# Changing a nanobody against ribosomal protein bS6

The target is small ribosomal subunit protein bS6 from Ignavibacteria.

Target sequence: MRRNNYESGVIINATLDDTQIDTIVAKFKELIASNGGDLKNTDLWGRKRLAYIIQKQKVGYYVFFRFEAPSEFILKLERMYKLDENILRFLTLKLDKYALGELEKQTANQALKAEPILETVIAETPEIPETPAAANGDVKEDDK

Starting nanobody, numbered sequentially along the chain: EVQLVESGGGLVQAGGSLRLSCVASGITYGLPYMAWYRQPPGNERDWVATITRSSKIYADSVKGRFTVSRDNAKNTLYLQMNSLEPEDTATYYCWDLLEKIWGQGTLVTVSS

Folding the sequences together gives this model.
């Protein structure tokens, strides 16, 4: 059984009220725990204006889950994100020990307002491919 | 509309330096997962650097010369480019990996 440290960044539908959002956050915390995961931190950034409209939403609720879990669980977690209509965006990163150490420092320093800039990462961090996802050049219309 | 705006490009001699900025318009704190790409004239867009909440990763061609950083208070992503070479000539774009949007680009021209 191979266990790794992960971080999921998630944007939740912010038209939901705080109670509904708390229920969604609790759902994924429970999903992590019930699948052999050990949730280390939940960082609630709250409502933020989106850079463009997603599903007619101009505001999203950002949350970051940091957890240790069996590597097999990640496929299930991301499938559950995709199936939940209230999850607008997600990205899951595998953390090496250096990235984990930095996140732990950031968590402690949030109470003290510390600087966020980090150094080189071990190669196990997800690669960003050379193929950009979208062609640019034109202003996007809000109906998309 | 695009909400990422790059600036700081221009003409610079080889060996010189430039600092690019990417500002997220509106109130967007954190910019938690951002990248820089570049598109040389007549070529495909190439990855340059990525910054996450915990790490910075660089393409081999820019390691040691370029540094990515972020100022959360200003919602701004930076790319410090030192020891510029003519091969660094390109339009530079910022990319938000979570919201999946591109900036408009800023042109960097490095003369020999």
């Amino acid at each position: 059984m191979r266990r790794n440290n992960y971080e999921s960044g998630v944007i939740i539908n912010a038209t939901l009220d705080d109670t509904q959002i708390d229920t969604i956050v609790a759902k994924f915390k429970e999903l992590i725990a019930s699948n052999g995961g050990d949730l280390k931190n939940t960082d609630l950034w709250g409502r933020k204006r989106l850079a463009y409209i997603i599903q007619k939403q101009k505001v999203g609720y950002y949350v970051f889950f940091r957890f240790e879990a069996p590597s097999e669980f990640i496929l299930k977690l991301e499938r559950m994100y995709k199936l939940d209509e209230n999850i607008l965006r997600f990205l899951t990163l595998k953390l090496d020990k250096y990235a984990l150490g930095e996140l732990e420092k950031q968590t402690a320093n949030q109470a003290l307002k510390a600087e966020p800039i980090l150094e080189t990462v071990i190669a196990e961090t997800p690669e960003i491919p050379e193929t950009p996802a979208a062609a640019n050049g034109d202003v996007k219309e809000d109906d998309k | 509309e695009v909400q990422l705006v790059e600036s700081g490009g221009g003409l610079v001699q080889a060996g010189g330096s430039l600092r690019l900025s990417c500002v997220a318009s509106g109130i967007t704190y954190g910019l938690p997962y951002m990248a820089w790409y570049r598109q040389p004239p007549g070529n495909e867009r190439d990855w340059v650097a990525t910054i996450t909440r915990s790490s910075k990763i660089y393409a081999d061609s820019v390691k040691g010369r370029f540094t990515v950083s972020r100022d959360n208070a200003k919602n701004t992503l930076y790319l410090q480019m030192n020891s510029l070479e003519p091969e660094d000539t390109a339009t530079y774009y910022c990319w938000d990996l979570l919201e999946k949007i591109w900036g408009q680009g800023t042109l960097v021209t490095v003369s020999s």

All structures and outcomes here are computed predictions, and none has been tested experimentally.

## 1. Positions 33, 52, 55 and 97

The first variant changes Y to H at position 33, T to S at 52, S to F at 55 and L to T at 97. It ranks far worse than the starting design, which remains the reference. In the reference, Y33 of CDR1 hydrogen-bonds to target E7 and lies on target G9, F64, L91 and L93. The variant has no reliable pose, and no single change can be blamed.

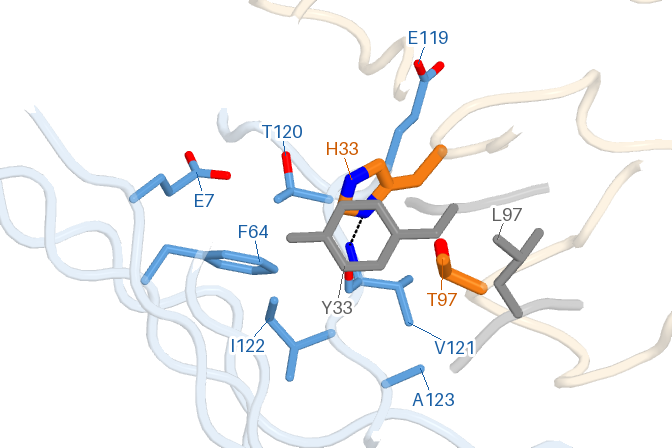
Y to H at 33 and L to T at 97 near target E7 and F64, with old side chains gray, new ones orange and target residues blue. The close-ups each come from a single predicted structure, whose polar contacts are dashed; the text follows the consensus of the predictions, so the two can differ.

## 2. Position 95

Changing W to F at position 95, in CDR3, is predicted to weaken binding. Neither ring touches the target consistently, so the contacts do not explain the loss, although the pose moves.

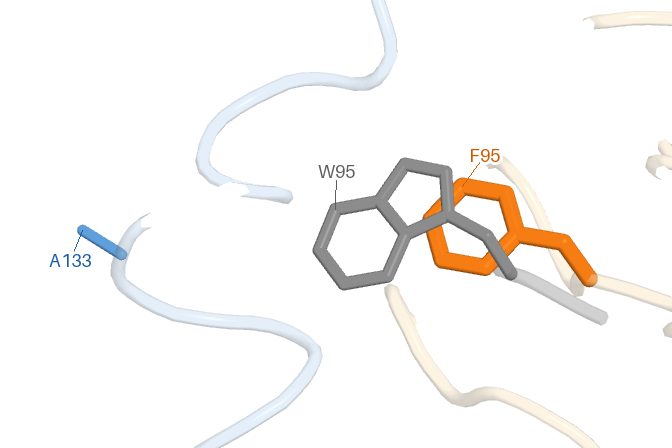
W to F at 95, with target A133.

## 3. Positions 30, 52, 53 and 55

This variant changes G to F at position 30, T to Y at 52, R to Y at 53 and S to I at 55. The predicted effect is strongly negative. R53 in CDR2 had formed salt bridges with target E7 and D43, and three small residues become bulky. Crowding is possible, but the placement is too uncertain to tell.

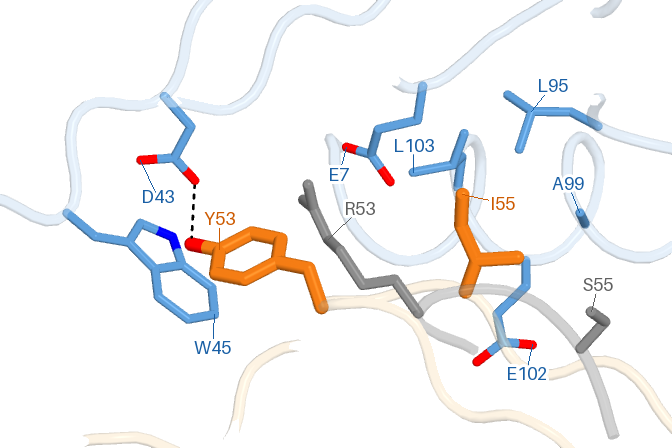
R to Y at 53 and S to I at 55, with target E7, D43, W45 and L103.

## 4. Positions 29 and 53

With Y to H at position 29 and R to K at 53, the nanobody ranks far worse. Y29 had rested against target K48. Lysine preserves the charge facing target E7 and D43, yet no dependable pose emerges, and either change could be responsible.

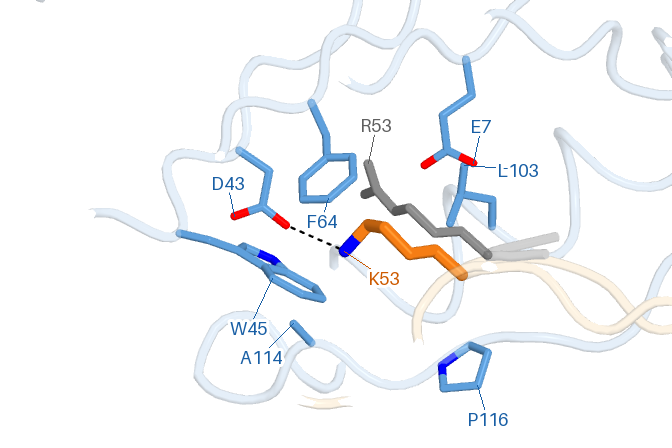
R to K at 53, with target E7, D43, W45 and F64.

## 5. Positions 31 and 54

Changing L to V at position 31 and S to I at 54 gives weaker predicted binding. V31 loses a faint contact with target W45, while I54 extends the serine's contact with target L103 to L95 and A99. The binder shifts, and the added packing leaves the loss unexplained.

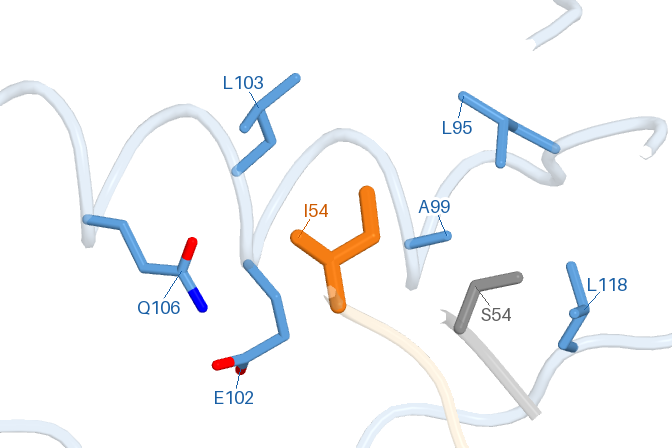
S to I at 54, with target L95, A99 and L103.

## 6. Positions 55 and 99

This variant changes S to G at position 55 and E to M at 99. It is predicted to bind more tightly and becomes the reference. E99 in CDR3 had hydrogen-bonded to target Y62 and the backbone of A51. M99 gives up those bonds, extends the packing from target L50 and A51 to Y52 and I54, and forms a backbone hydrogen bond to Y52.

A flexible nonpolar chain plausibly suits this greasy loop better than a carboxylate. Position 55 hardly touches the target either way, but its contribution cannot be separated.

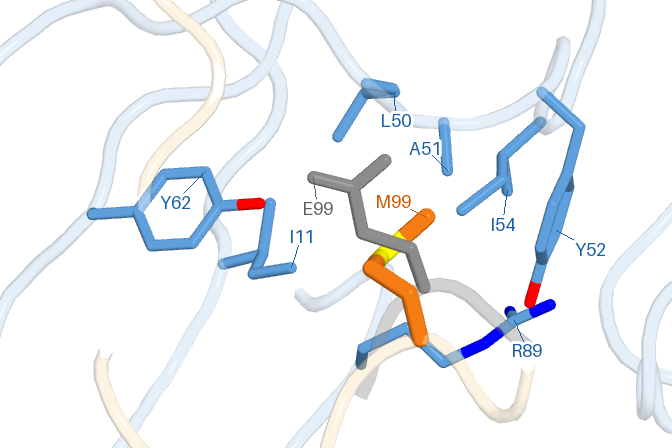
E to M at 99, with target L50, A51, Y52, I54 and Y62.

## 7. Position 28

Changing T to N at position 28, in CDR1, ranks better and is carried forward. Threonine lay against target K48 and hydrogen-bonded to the backbone of R49. Asparagine keeps the K48 contact, bonds to the backbone of target R47 and pairs its own backbone with that of R49. Its longer amide probably helps fasten CDR1 along this strand.

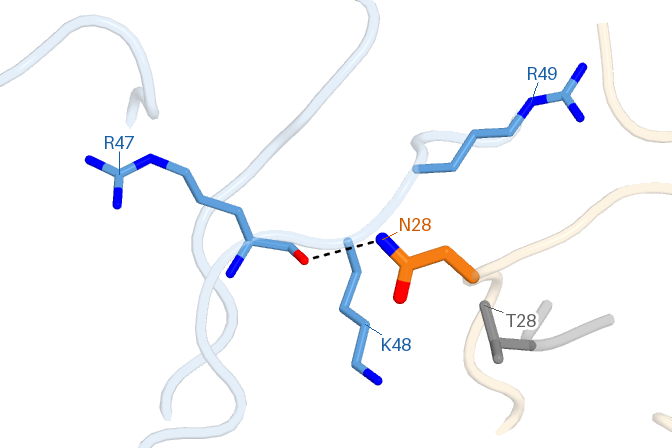
T to N at 28, with target R47, K48 and R49.

## 8. Positions 29 and 53

The predicted effect of Y to F at position 29 with R to K at 53 is strongly negative. The ring at 29 leaves target L50 and A51 for W45, K48 and Y62. K53 retains the salt bridge to target D43 but not to E7. Either change could drive the loss.

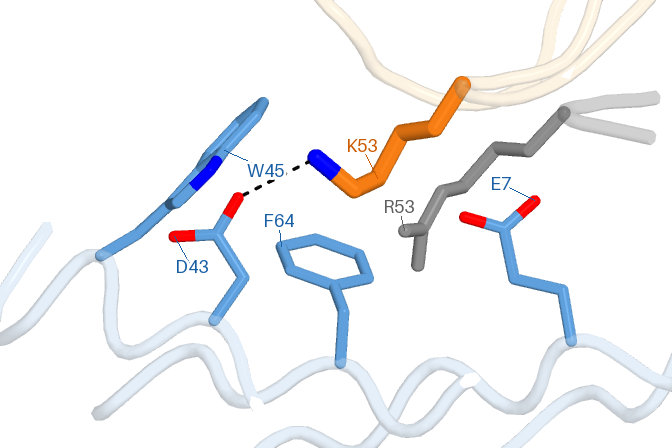
R to K at 53, with target E7, D43, W45 and F64.

## 9. Position 29

Changing only Y to R at position 29 ranks far worse. Arginine leaves target L50 and A51, lies against K48 and hydrogen-bonds to Y62. Binder N28 loses its bond to target R47, and binder V2 loses its backbone pairing with target A51. Tyrosine may hold this stretch in register, and a positive charge beside target K48 is unlikely to help.

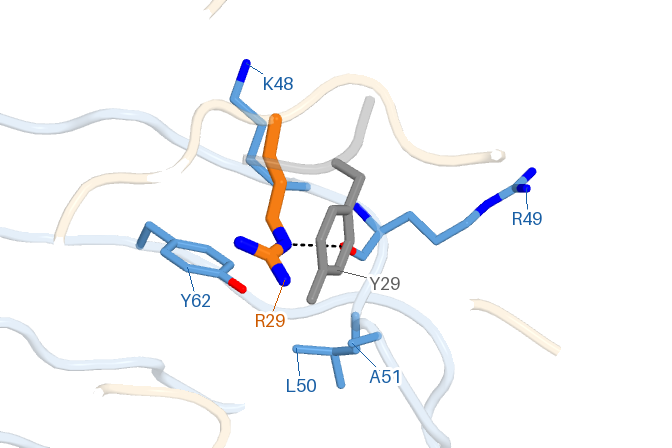
Y to R at 29, with target K48, L50, A51 and Y62.

## 10. Position 53

With R to Y at position 53, the nanobody is predicted to bind much more weakly. Tyrosine hydrogen-bonds to target D43 and, through its backbone, to E7, and adds packing on W45. The salt bridges disappear, and binder L98 loses its packing against target R89. The lost charge may matter, but so may fitting a large ring here.

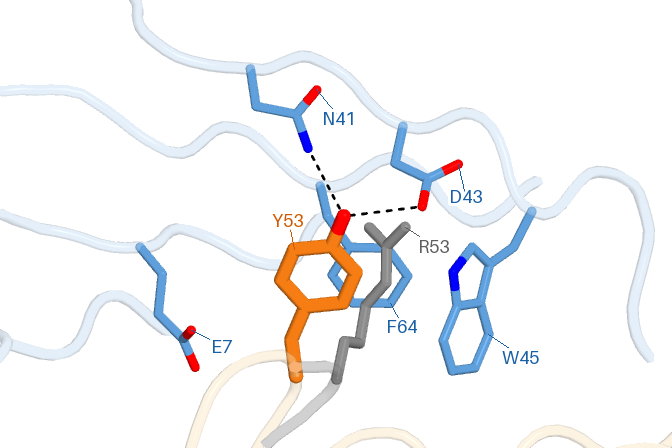
R to Y at 53, with target E7, D43, W45 and F64.

## 11. Positions 53 and 99

Changing R to P at position 53 and M to N at 99 ranks far worse. Proline touches target E7, W45 and F64 without salt bridges. N99 retains only target A51 from methionine's contacts. A short polar residue probably covers that loop poorly, though the two effects are not separated.

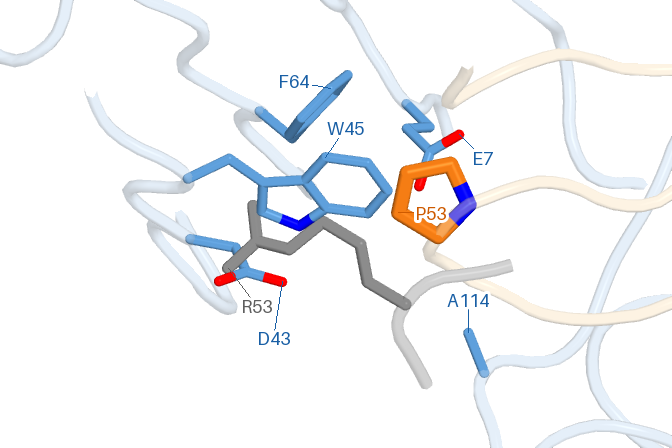
R to P at 53, with target E7, D43, W45 and F64.

## 12. Positions 97 and 98

The predicted effect of L to V at position 97 and L to I at 98 is negative. In CDR3, V97 now only grazes target L91, while I98 trades target I11, Y62, R89 and F90 for L91 alone. Both new residues branch close to the backbone and may reach this surface less well than leucine.

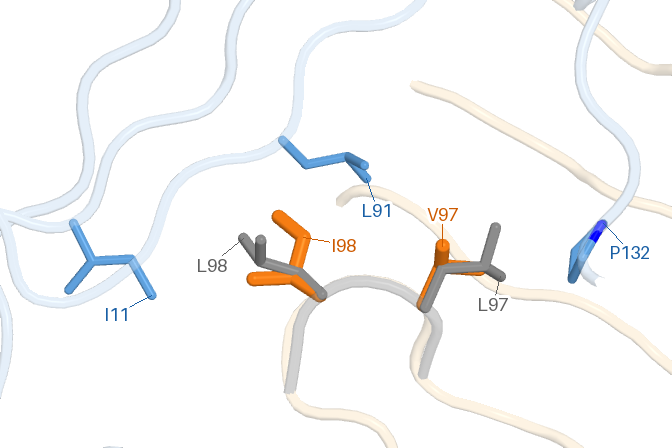
L to V at 97 and L to I at 98 near target I11 and L91, with the old binder superposed on the new pose.

## 13. Position 26

Changing G to Y at position 26, in CDR1, ranks worse. Glycine only brushed target R49, whereas tyrosine sits against A51. Binder V2 loses its contacts with target R49 and A51, and N28 its bond to target R47, suggesting that the ring displaces useful neighbours.

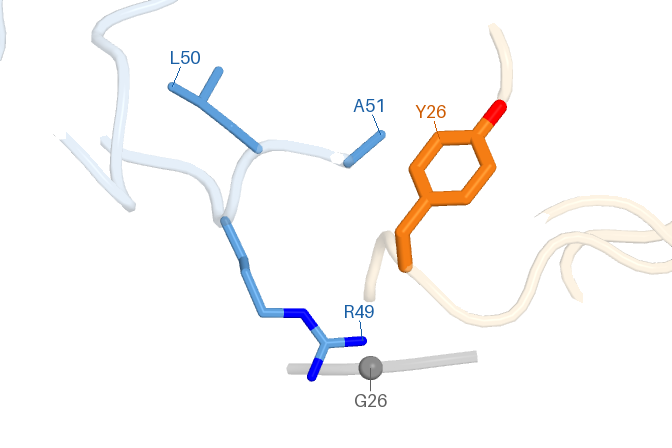
G to Y at 26, with target R49, L50 and A51.

## 14. Position 33

Changing Y to Q at position 33 ranks about the same, and the reference keeps tyrosine. Glutamine preserves the hydrogen bond to target E7 and packing on F64 and L93, but loses G9 and L91. Binder R53 loses its salt bridge to target E7, while new hydrogen bonds to E7 from binder T52 and the R53 backbone may compensate.

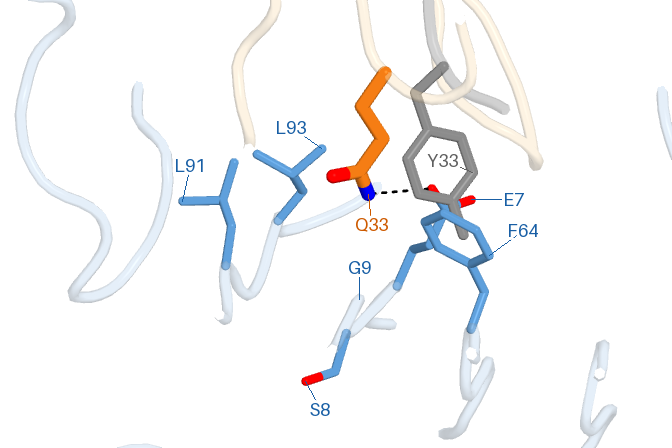
Y to Q at 33, with target E7, G9, F64, L91 and L93.

## 15. Positions 30, 32, 53 and 55

This variant changes G to A at position 30, P to G at 32, R to P at 53 and G to R at 55. It is predicted to bind more tightly and becomes the reference. A30 settles against target W45, K48 and Y62, where glycine only skimmed W45. G32 largely withdraws from target W45 and F64, and P53 packs against both. R55 touches target L95, despite the like charge of target R66 nearby.

CDR1 and CDR2 appear to repack together, so no change earns individual credit. The R53 salt bridges are evidently dispensable in this combination.

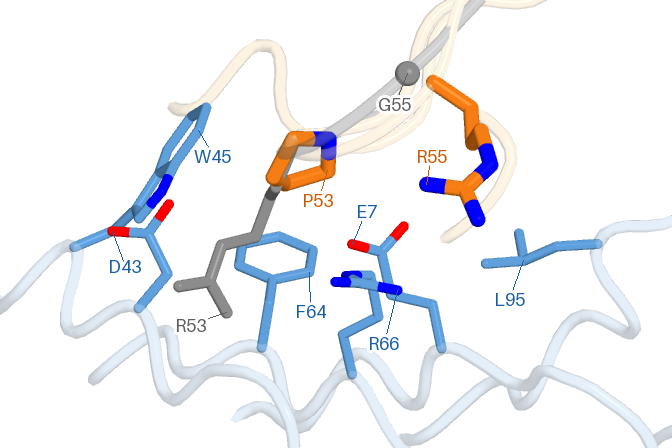
R to P at 53 and G to R at 55 near target W45, F64, R66 and L95, with the old binder superposed on the new pose.

## The resulting design

Variant 15 is the best overall, ranking far better than the start, with a confidently predicted interface. It carries the new residues N28, A30, G32, P53, R55 and M99.

Final sequence: EVQLVESGGGLVQAGGSLRLSCVASGINYALGYMAWYRQPPGNERDWVATITPSRKIYADSVKGRFTVSRDNAKNTLYLQMNSLEPEDTATYYCWDLLMKIWGQGTLVTVSS

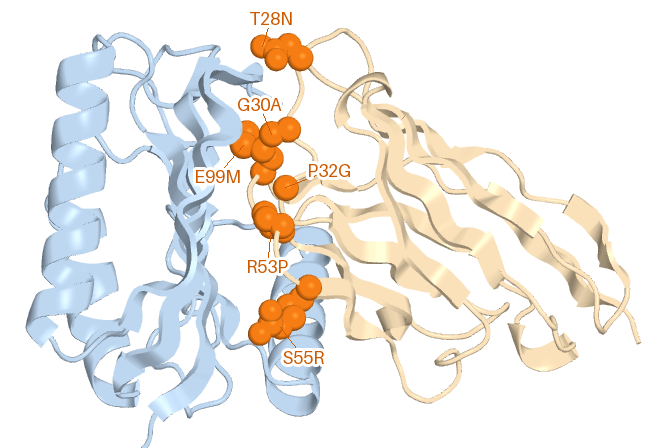
The final complex, with the target pale blue, the binder pale orange and side chains that differ from the start as orange spheres.

## What the predictions favor

Along target R47 to A51, the predictions favor backbone hydrogen bonding, with asparagine at binder 28, tyrosine at 29 and glycine at 26. The target loop from L50 to I54 appears to suit a long nonpolar residue such as methionine at binder 99. Leucines at binder 97 and 98 cover the target strands around Y62, F90 and L91.

Binder 33 accepts tyrosine or glutamine, both able to hydrogen-bond to target E7. Around target W45 and F64, compact A30 and P53 are favored as a set with G32 and R55. In the final model, binder Y37, W47, W95 and W102 also meet the target helix from G101 to L112, though only position 95 was varied.

The changes to avoid are tyrosine at 26 or 53, arginine at 29, phenylalanine at 95, and valine at 97 together with isoleucine at 98. Lysine at 53 and asparagine at 99 are also suspect, although neither was tried alone.